Minibinder design against an Actinomycetes Ada metal-binding domain-containing protein

An arginine flanked by a cysteine and a second arginine marks this binding site, on a loop of an Ada metal-binding domain-containing protein from Actinomycetes. The sequence used may be just one domain of that protein, and the design is a helical minibinder of 92 residues. All structures and outcomes here are computed, and none is measured in an experiment.

Target sequence: MIPSREVCLRAVASRDARFDGEFFTAVATTGIYCRPSCPALTPRPENTAFYPTAAAAQDAGFRACRRCRPDTVPGSAAWDVRADT

Starting design: SALLKKLDRALSDYFSGKKSTIETAMDILEDIFMSGNFSEKDRIELLRIGRKQKKLALKNPKRRKAFIKKLEAYAENFNIPGIKELLKLFKQ

The predicted pose of the binder on its target:
Amino acid sequence: MIPSREVCLRAVASRDARFDGEFFTAVATTGIYCRPSCPALTPRPENTAFYPTAAAAQDAGFRACRRCRPDTVPGSAAWDVRADT
Amino acid sequence: SALLKKLDRALSDYFSGKKSTIETAMDILEDIFMSGNFSEKDRIELLRIGRKQKKLALKNPKRRKAFIKKLEAYAENFNIPGIKELLKLFKQ
Repeated sequence: MIPSREVCLRAVASRDARFDGEFFTAVATTGIYCRPSCPALTPRPENTAFYPTAAAAQDAGFRACRRCRPDTVPGSAAWDVRADT
Repeated sequence: SALLKKLDRALSDYFSGKKSTIETAMDILEDIFMSGNFSEKDRIELLRIGRKQKKLALKNPKRRKAFIKKLEAYAENFNIPGIKELLKLFKQ
């Protein structure tokens, strides 16, 4: 279960990595989805949707951000290495 | 850089009316902006390319408008150095 919209927006605004893997942030005007902690993401709230999984975001037509790589498996070496840098 | 040269070519193809898509140019821009190695020299070169490409874009108003819309969406939702300056160039 993902957090409320208000909690998700706050987590994204603070780039709170504790929420990485808990939800994914999709930006409707660009077609990109991100981790909550994405260093490049400063979305307008009216442009954002939140998804519980990367698969759900992909099914909705969003593509993975190239910086935060939300398409890697949480807990994998690729997720942990790229997310921490 | 090599990515900036690729961007210059992709935008030239796009604004000259070739079958290239705006998505090709945007993919390259995303690579440049998300690289983490965007220096002041890179910013200067990006703006030089922007001035050149604006001239071509003025000859293709439909594709110019589409490119501006893509840049606006990125500038409004991502913190990307140089993108607001590039957007300003293309609007005027």

That arginine, the target's Arg66, forms salt bridges with Asp27, Glu30 and Asp31 on binder helix 2. Binder helix 4 and the loop after it cover an uncharged target patch that includes Val27, Thr30, Ile32, Cys34, Ala40 and Leu41. All mutations are in the binder. Each variant is made from and compared with the working design, meaning the best one so far.

The first variant has isoleucine in place of Ala73 and alanine in place of Glu76, helix 4 residues that rest against the target's Thr29 and Arg44, respectively. The pair is computed to be unfavorable, and the binder cannot be placed with confidence. Crowding at Thr29 or the loss of an acid near Arg44 could be responsible.

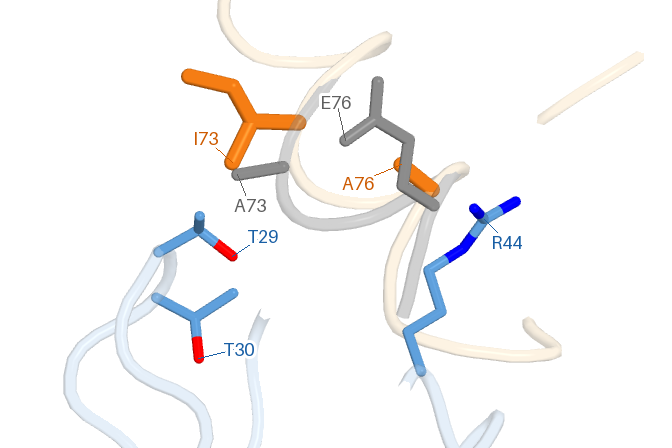
Isoleucine in place of Ala73 and alanine in place of Glu76 near target Thr29, Thr30 and Arg44, with old side chains gray, new ones orange and target residues blue. These views use one predicted model apiece and draw its polar contacts as dashes; the text counts only contacts that most of the models share.

Next come isoleucine in place of Asn77, on helix 4, and tyrosine in place of Asn79, in the following loop. Asn77 hydrogen-bonds to the target's Thr29 and Asn47 and to its backbone at Thr42 and Arg44, while Asn79 pairs backbone to backbone with target Ala40. The result is a predicted loss, with no reliable binding geometry. Isoleucine cannot make side-chain hydrogen bonds, a plausible cause, though the tyrosine may contribute.

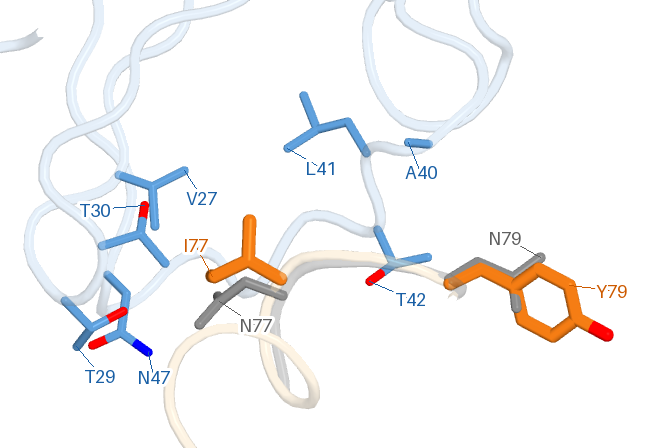
Isoleucine in place of Asn77 and tyrosine in place of Asn79, with target Thr29, Ala40, Thr42 and Asn47.

Aspartate in place of Glu30 shortens the helix 2 acid that bridges the target's Arg63 and Arg66. This is computed to be unfavorable and leaves the binder's position uncertain. The charge is unchanged, so reach may be the difficulty, at least as the helix sits in this design.

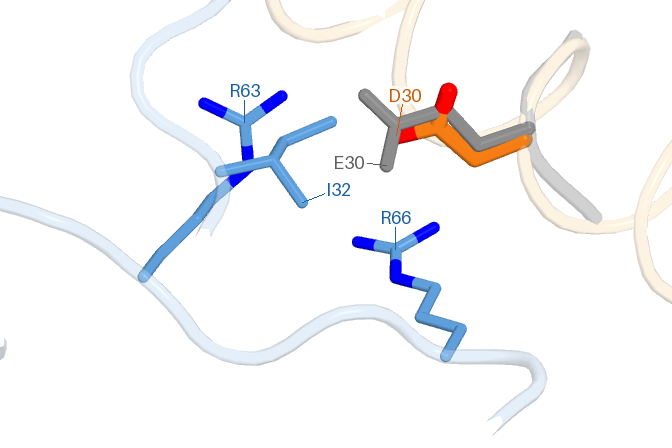
Aspartate in place of Glu30, overlaid on the earlier design's pose beside target Ile32, Arg63 and Arg66.

Another variant puts glutamine in place of Phe78 and lysine in place of Asn79. Phe78 extends from the loop onto the target's Thr30, Ile32, Cys34, Ala40 and Leu41, next to Asn79's backbone bond. A predicted loss follows, without a dependable model of the complex. A polar amide probably suits this largely nonpolar patch less than a ring does, although the lysine's effect cannot be separated.

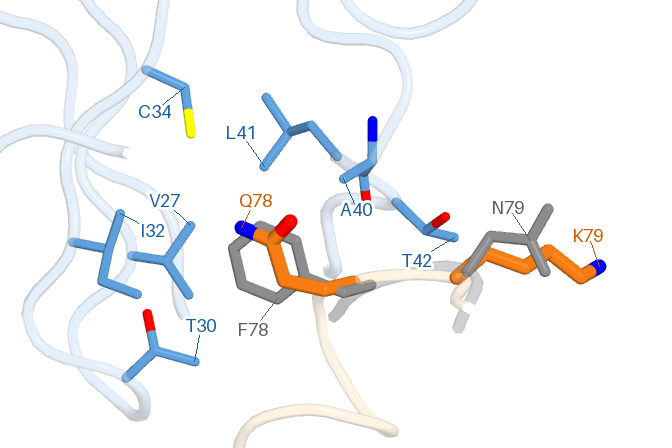
Glutamine in place of Phe78 and lysine in place of Asn79, with target Thr30, Ile32, Cys34, Ala40 and Leu41.

Phenylalanine in place of Met34 changes a helix 2 residue that leans on the target's Arg67. The mutation is computed to be favorable and enters the working design. The ring keeps Arg67 and also reaches target Ile32, Ala40, Cys65 and Arg66, while binder Glu30 gains contact with Ile32. It likely fills the space between the nonpolar patch and the arginine loop.

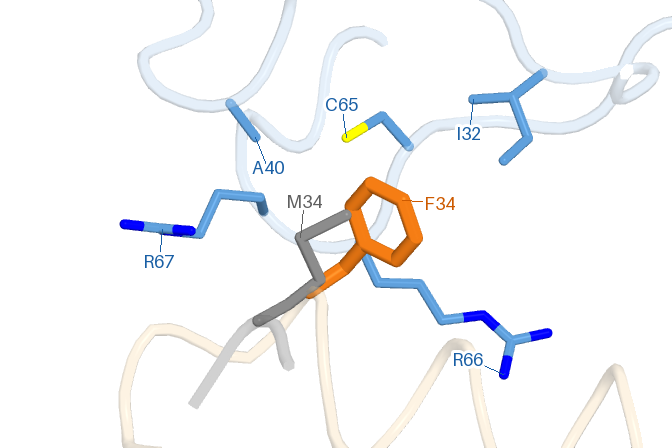
Phenylalanine in place of Met34, among target Ile32, Ala40, Cys65, Arg66 and Arg67.

Asparagine in place of Asp31 is then combined with glutamate in place of Phe78. Asp31 pairs with the target's Arg66, and Phe78 covers the nonpolar patch, now including target Val27. The predicted loss is large, and no trustworthy placement emerges. Removing a salt bridge and pressing a charge against nonpolar surface could each be costly.

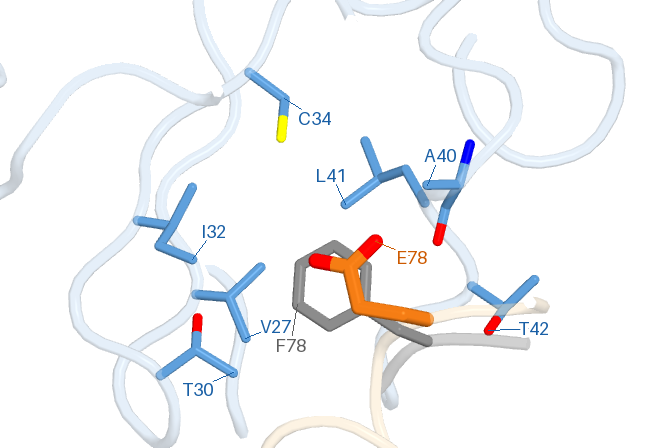
Glutamate in place of Phe78, with target Val27, Ile32, Cys34, Ala40 and Leu41.

Arginine in place of Phe34 exchanges the ring that lies between the target's Ile32 and its arginine loop. It is computed to be strongly unfavorable, with the binding geometry unresolved. The likely reasons are lost nonpolar packing and a positive charge beside target Arg66 and Arg67.

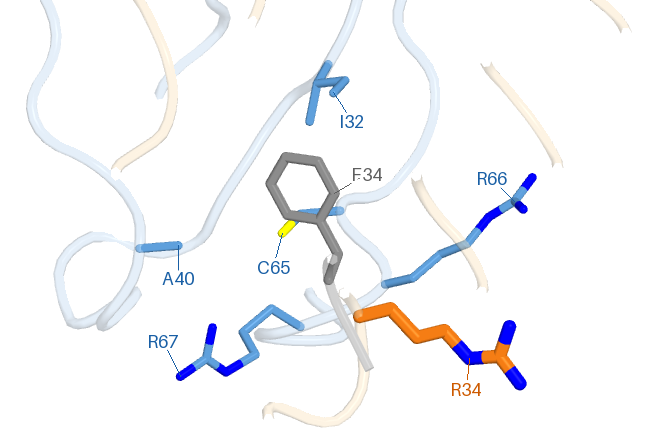
Arginine in place of Phe34, overlaid on the earlier design's pose near target Ile32, Arg66 and Arg67.

The next variant carries isoleucine in place of Phe33, a helix 2 residue that only grazes the target's Arg67, and lysine in place of Phe78, over the nonpolar patch. Together they give a large predicted loss and no credible docked structure. The lysine is the likelier cause, given how much surface Phe78 covers, but neither mutation is tested alone.

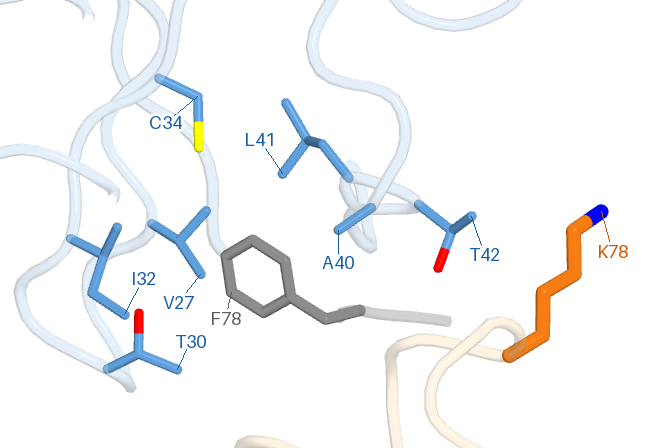
Lysine in place of Phe78, overlaid on the earlier design's pose near target Val27, Ile32, Cys34 and Leu41.

Isoleucine in place of Phe34 sets a branched hydrocarbon where the ring touches target Ile32, Ala40, Cys65, Arg66 and Arg67. This is computed to be strongly unfavorable. Of those partners the isoleucine keeps only Arg67. Binder Glu30 also leaves Ile32, although binder Asp27 gains a salt bridge to target Arg63. Hydrophobicity alone seems insufficient without the ring's length and flat shape.

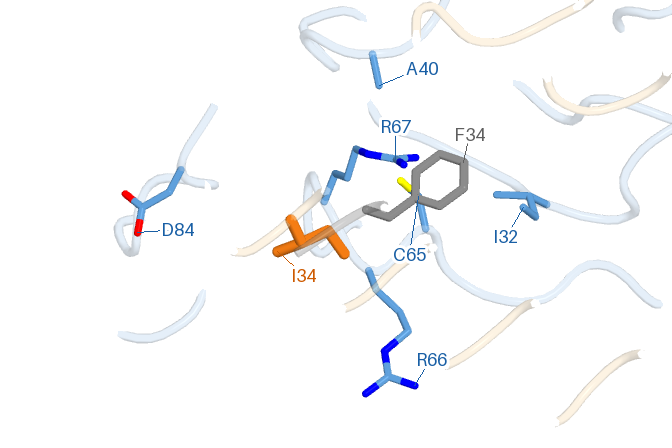
Isoleucine in place of Phe34, with target Ile32, Ala40, Cys65, Arg66 and Arg67.

Aspartate in place of Gly36, in the loop after helix 2, comes with tyrosine in place of Glu76. Gly36 brushes the target's Arg67, and Glu76 now makes only glancing contact with target Thr42, Arg44 and Asn47. The variant is a predicted gain, and both mutations are kept. Asp36 forms a salt bridge with Arg67, while Tyr76 lies against Arg44, makes a backbone hydrogen bond with it and also hydrogen-bonds to target Glu46. Either mutation could outweigh the contacts given up, between binder Phe34 and target Ala40 and between binder Asn77 and target Pro43 and Arg44.

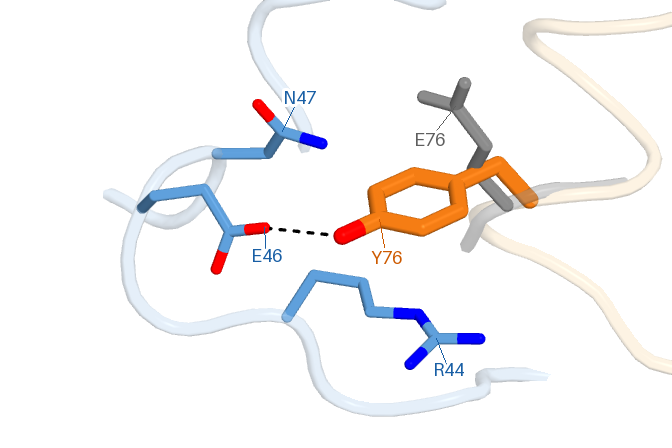
Tyrosine in place of Glu76, beside target Arg44, Glu46 and Asn47.

Proline in place of Glu30 alters the residue that touches the target's Ile32 and pairs with its Arg63 and Arg66. A large predicted loss results. Proline keeps only the Ile32 contact, binder Phe33 and Phe34 lose backbone hydrogen bonds with target Arg67, and Phe34 trades target Ile32 for Ala40. Binder Asp27 picks up Arg63, but this probably cannot offset a missing charge and a distorted helix.

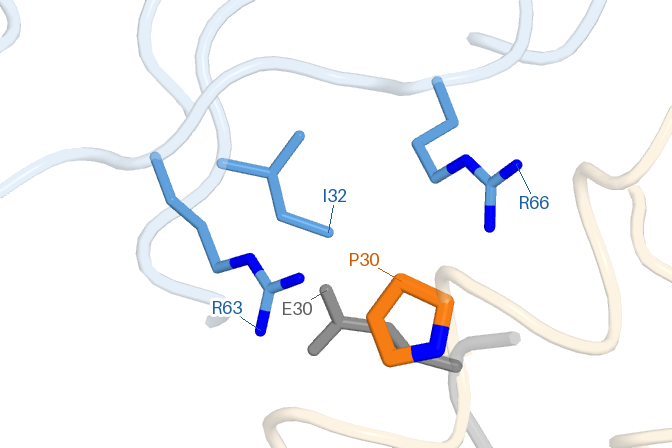
Proline in place of Glu30, with target Ile32, Arg63 and Arg66.

Phenylalanine in place of Leu4, on helix 1 with no steady target contact, is paired with aspartate in place of the same Glu30. The combination is computed to be favorable and becomes the working design. Asp30 keeps the salt bridge to target Arg63 but simply rests against Arg66, binder Phe34 regains target Ala40, and Phe4 makes no lasting contact. Aspartate alone is a predicted loss in the starting design, so the difference may come from Phe4 or from the mutations adopted in between. The contacts do not settle which.

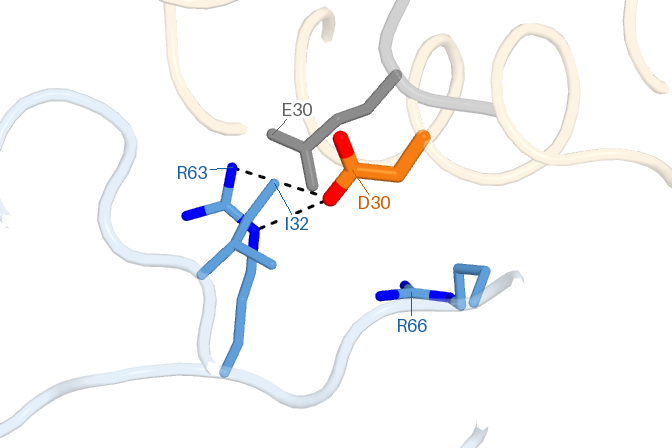
Aspartate in place of Glu30, with target Ile32, Arg63 and Arg66.

Serine in place of Ala2 accompanies leucine in place of Ile80. Ala2, on helix 1, has no consistent target partner, and the loop residue Ile80 just skims target Ala40. This pair brings a predicted gain and is carried forward. Neither new residue contacts the target steadily, and binder Asp36 loses its salt bridge to target Arg67, so the contacts do not explain the result.

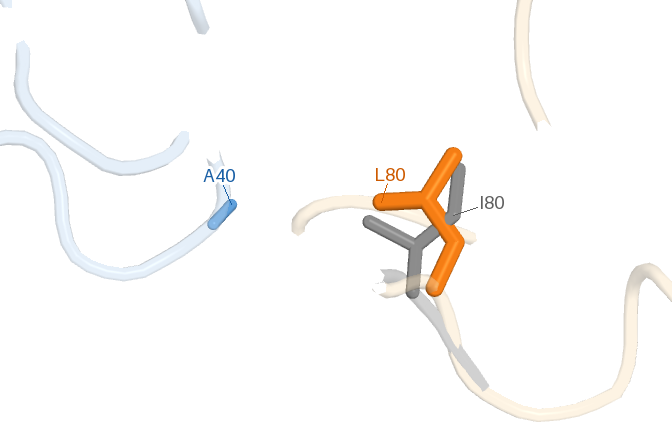
Leucine in place of Ile80, near target Ala40.

Histidine in place of Phe34 is tried with serine in place of the binder's Glu40. Phe34 spans the target from Ile32 to the arginine loop, whereas Glu40, on helix 3, has no regular contact. The variant is computed to be strongly unfavorable. His34 touches only target Arg66 and Arg67, and binder Asp27 loses its bonds to Arg66 as Asp30 gains a salt bridge there. The smaller, more polar ring probably fills the space poorly, though the serine may play a part.

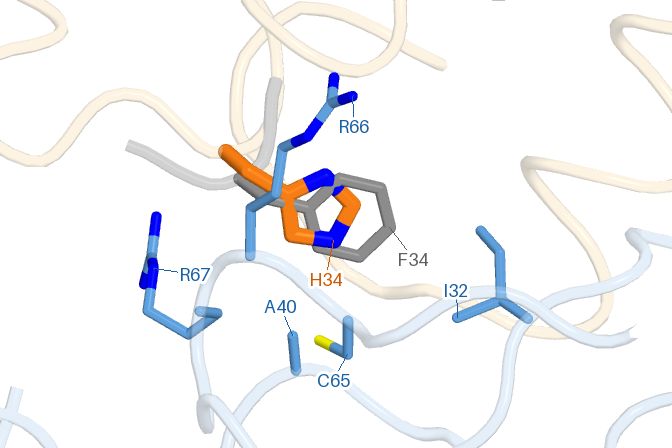
Histidine in place of Phe34, with target Ile32, Ala40, Cys65, Arg66 and Arg67.

Glutamine in place of Asp31 and isoleucine in place of Asn79 change the partners of the target's Arg66 and Ala40, respectively. The outcome is a predicted loss. Gln31 still lies against Arg66 but forms no salt bridge, and binder Asp27 loses its backbone hydrogen bond to that arginine. Ile79 preserves the backbone pairing with Ala40, which suggests, without proving, that the lost charge matters more.

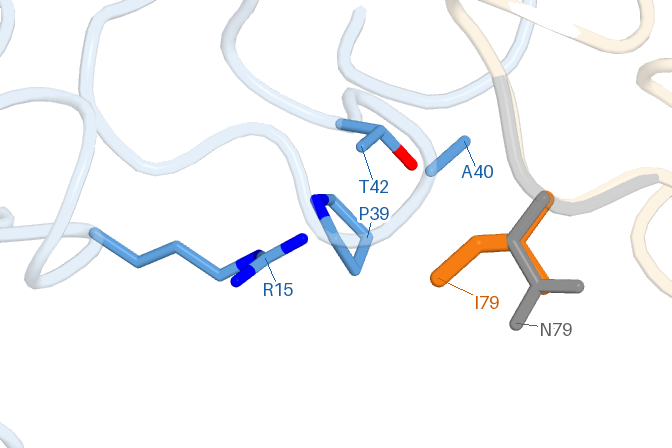
Isoleucine in place of Asn79, with target Arg15, Pro39, Ala40 and Thr42.

Lysine in place of Phe34 and lysine in place of Asn77 replace the ring beside the target's arginine loop and the amide bonded to its Thr29 and Asn47. The predicted loss is large, and the binder finds no well-defined position. Charge repulsion, lost packing and broken hydrogen bonds may all contribute.

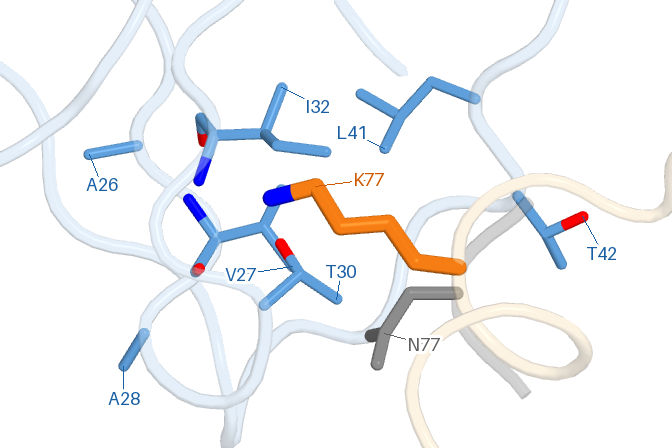
Lysine in place of Asn77, overlaid on the earlier design's pose near target Val27, Thr30 and Thr42.

The best design overall carries Ser2, Phe4, Asp30, Phe34, Asp36, Tyr76 and Leu80. It shows a large predicted gain over the start, and its interface is modelled with confidence.

Final design: SSLFKKLDRALSDYFSGKKSTIETAMDILDDIFFSDNFSEKDRIELLRIGRKQKKLALKNPKRRKAFIKKLEAYAYNFNLPGIKELLKLFKQ

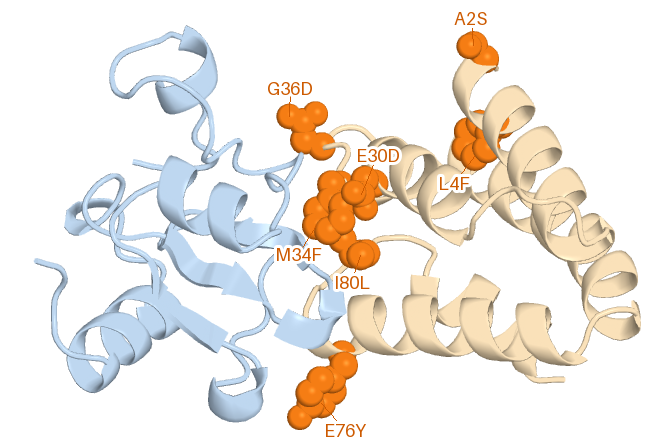
The final complex, with the target pale blue, the binder pale orange and side chains that differ from the start as orange spheres.

The predictions favor a binder with phenylalanine at both 34 and 78, covering the target's nonpolar surface around Ile32 and Ala40. The case is clearest at 34, where single mutations put phenylalanine ahead of methionine, isoleucine and arginine. Every replacement of Phe78 is a predicted loss, but each comes with a second mutation. The same caveat applies to binder Asn77, whose small amide appears to suit target Thr29 and Asn47.

Around this core, the predictions favor acids on helix 2 facing the target's Arg63 and Arg66: Asp31, and glutamate or aspartate at 30 depending on the rest of the design. Binder Asp27 and Tyr74 also engage these arginines but are never varied. Tyr76 beside target Arg44 and Asp36 beside target Arg67 are favored as a pair, and binder position 79 makes its contact through the backbone. The changes to avoid, by these predictions, are polar or charged side chains at 34 and 78, a short branched one at 34, proline at 30, and probably removal of the charge at 31 or the amide at 77.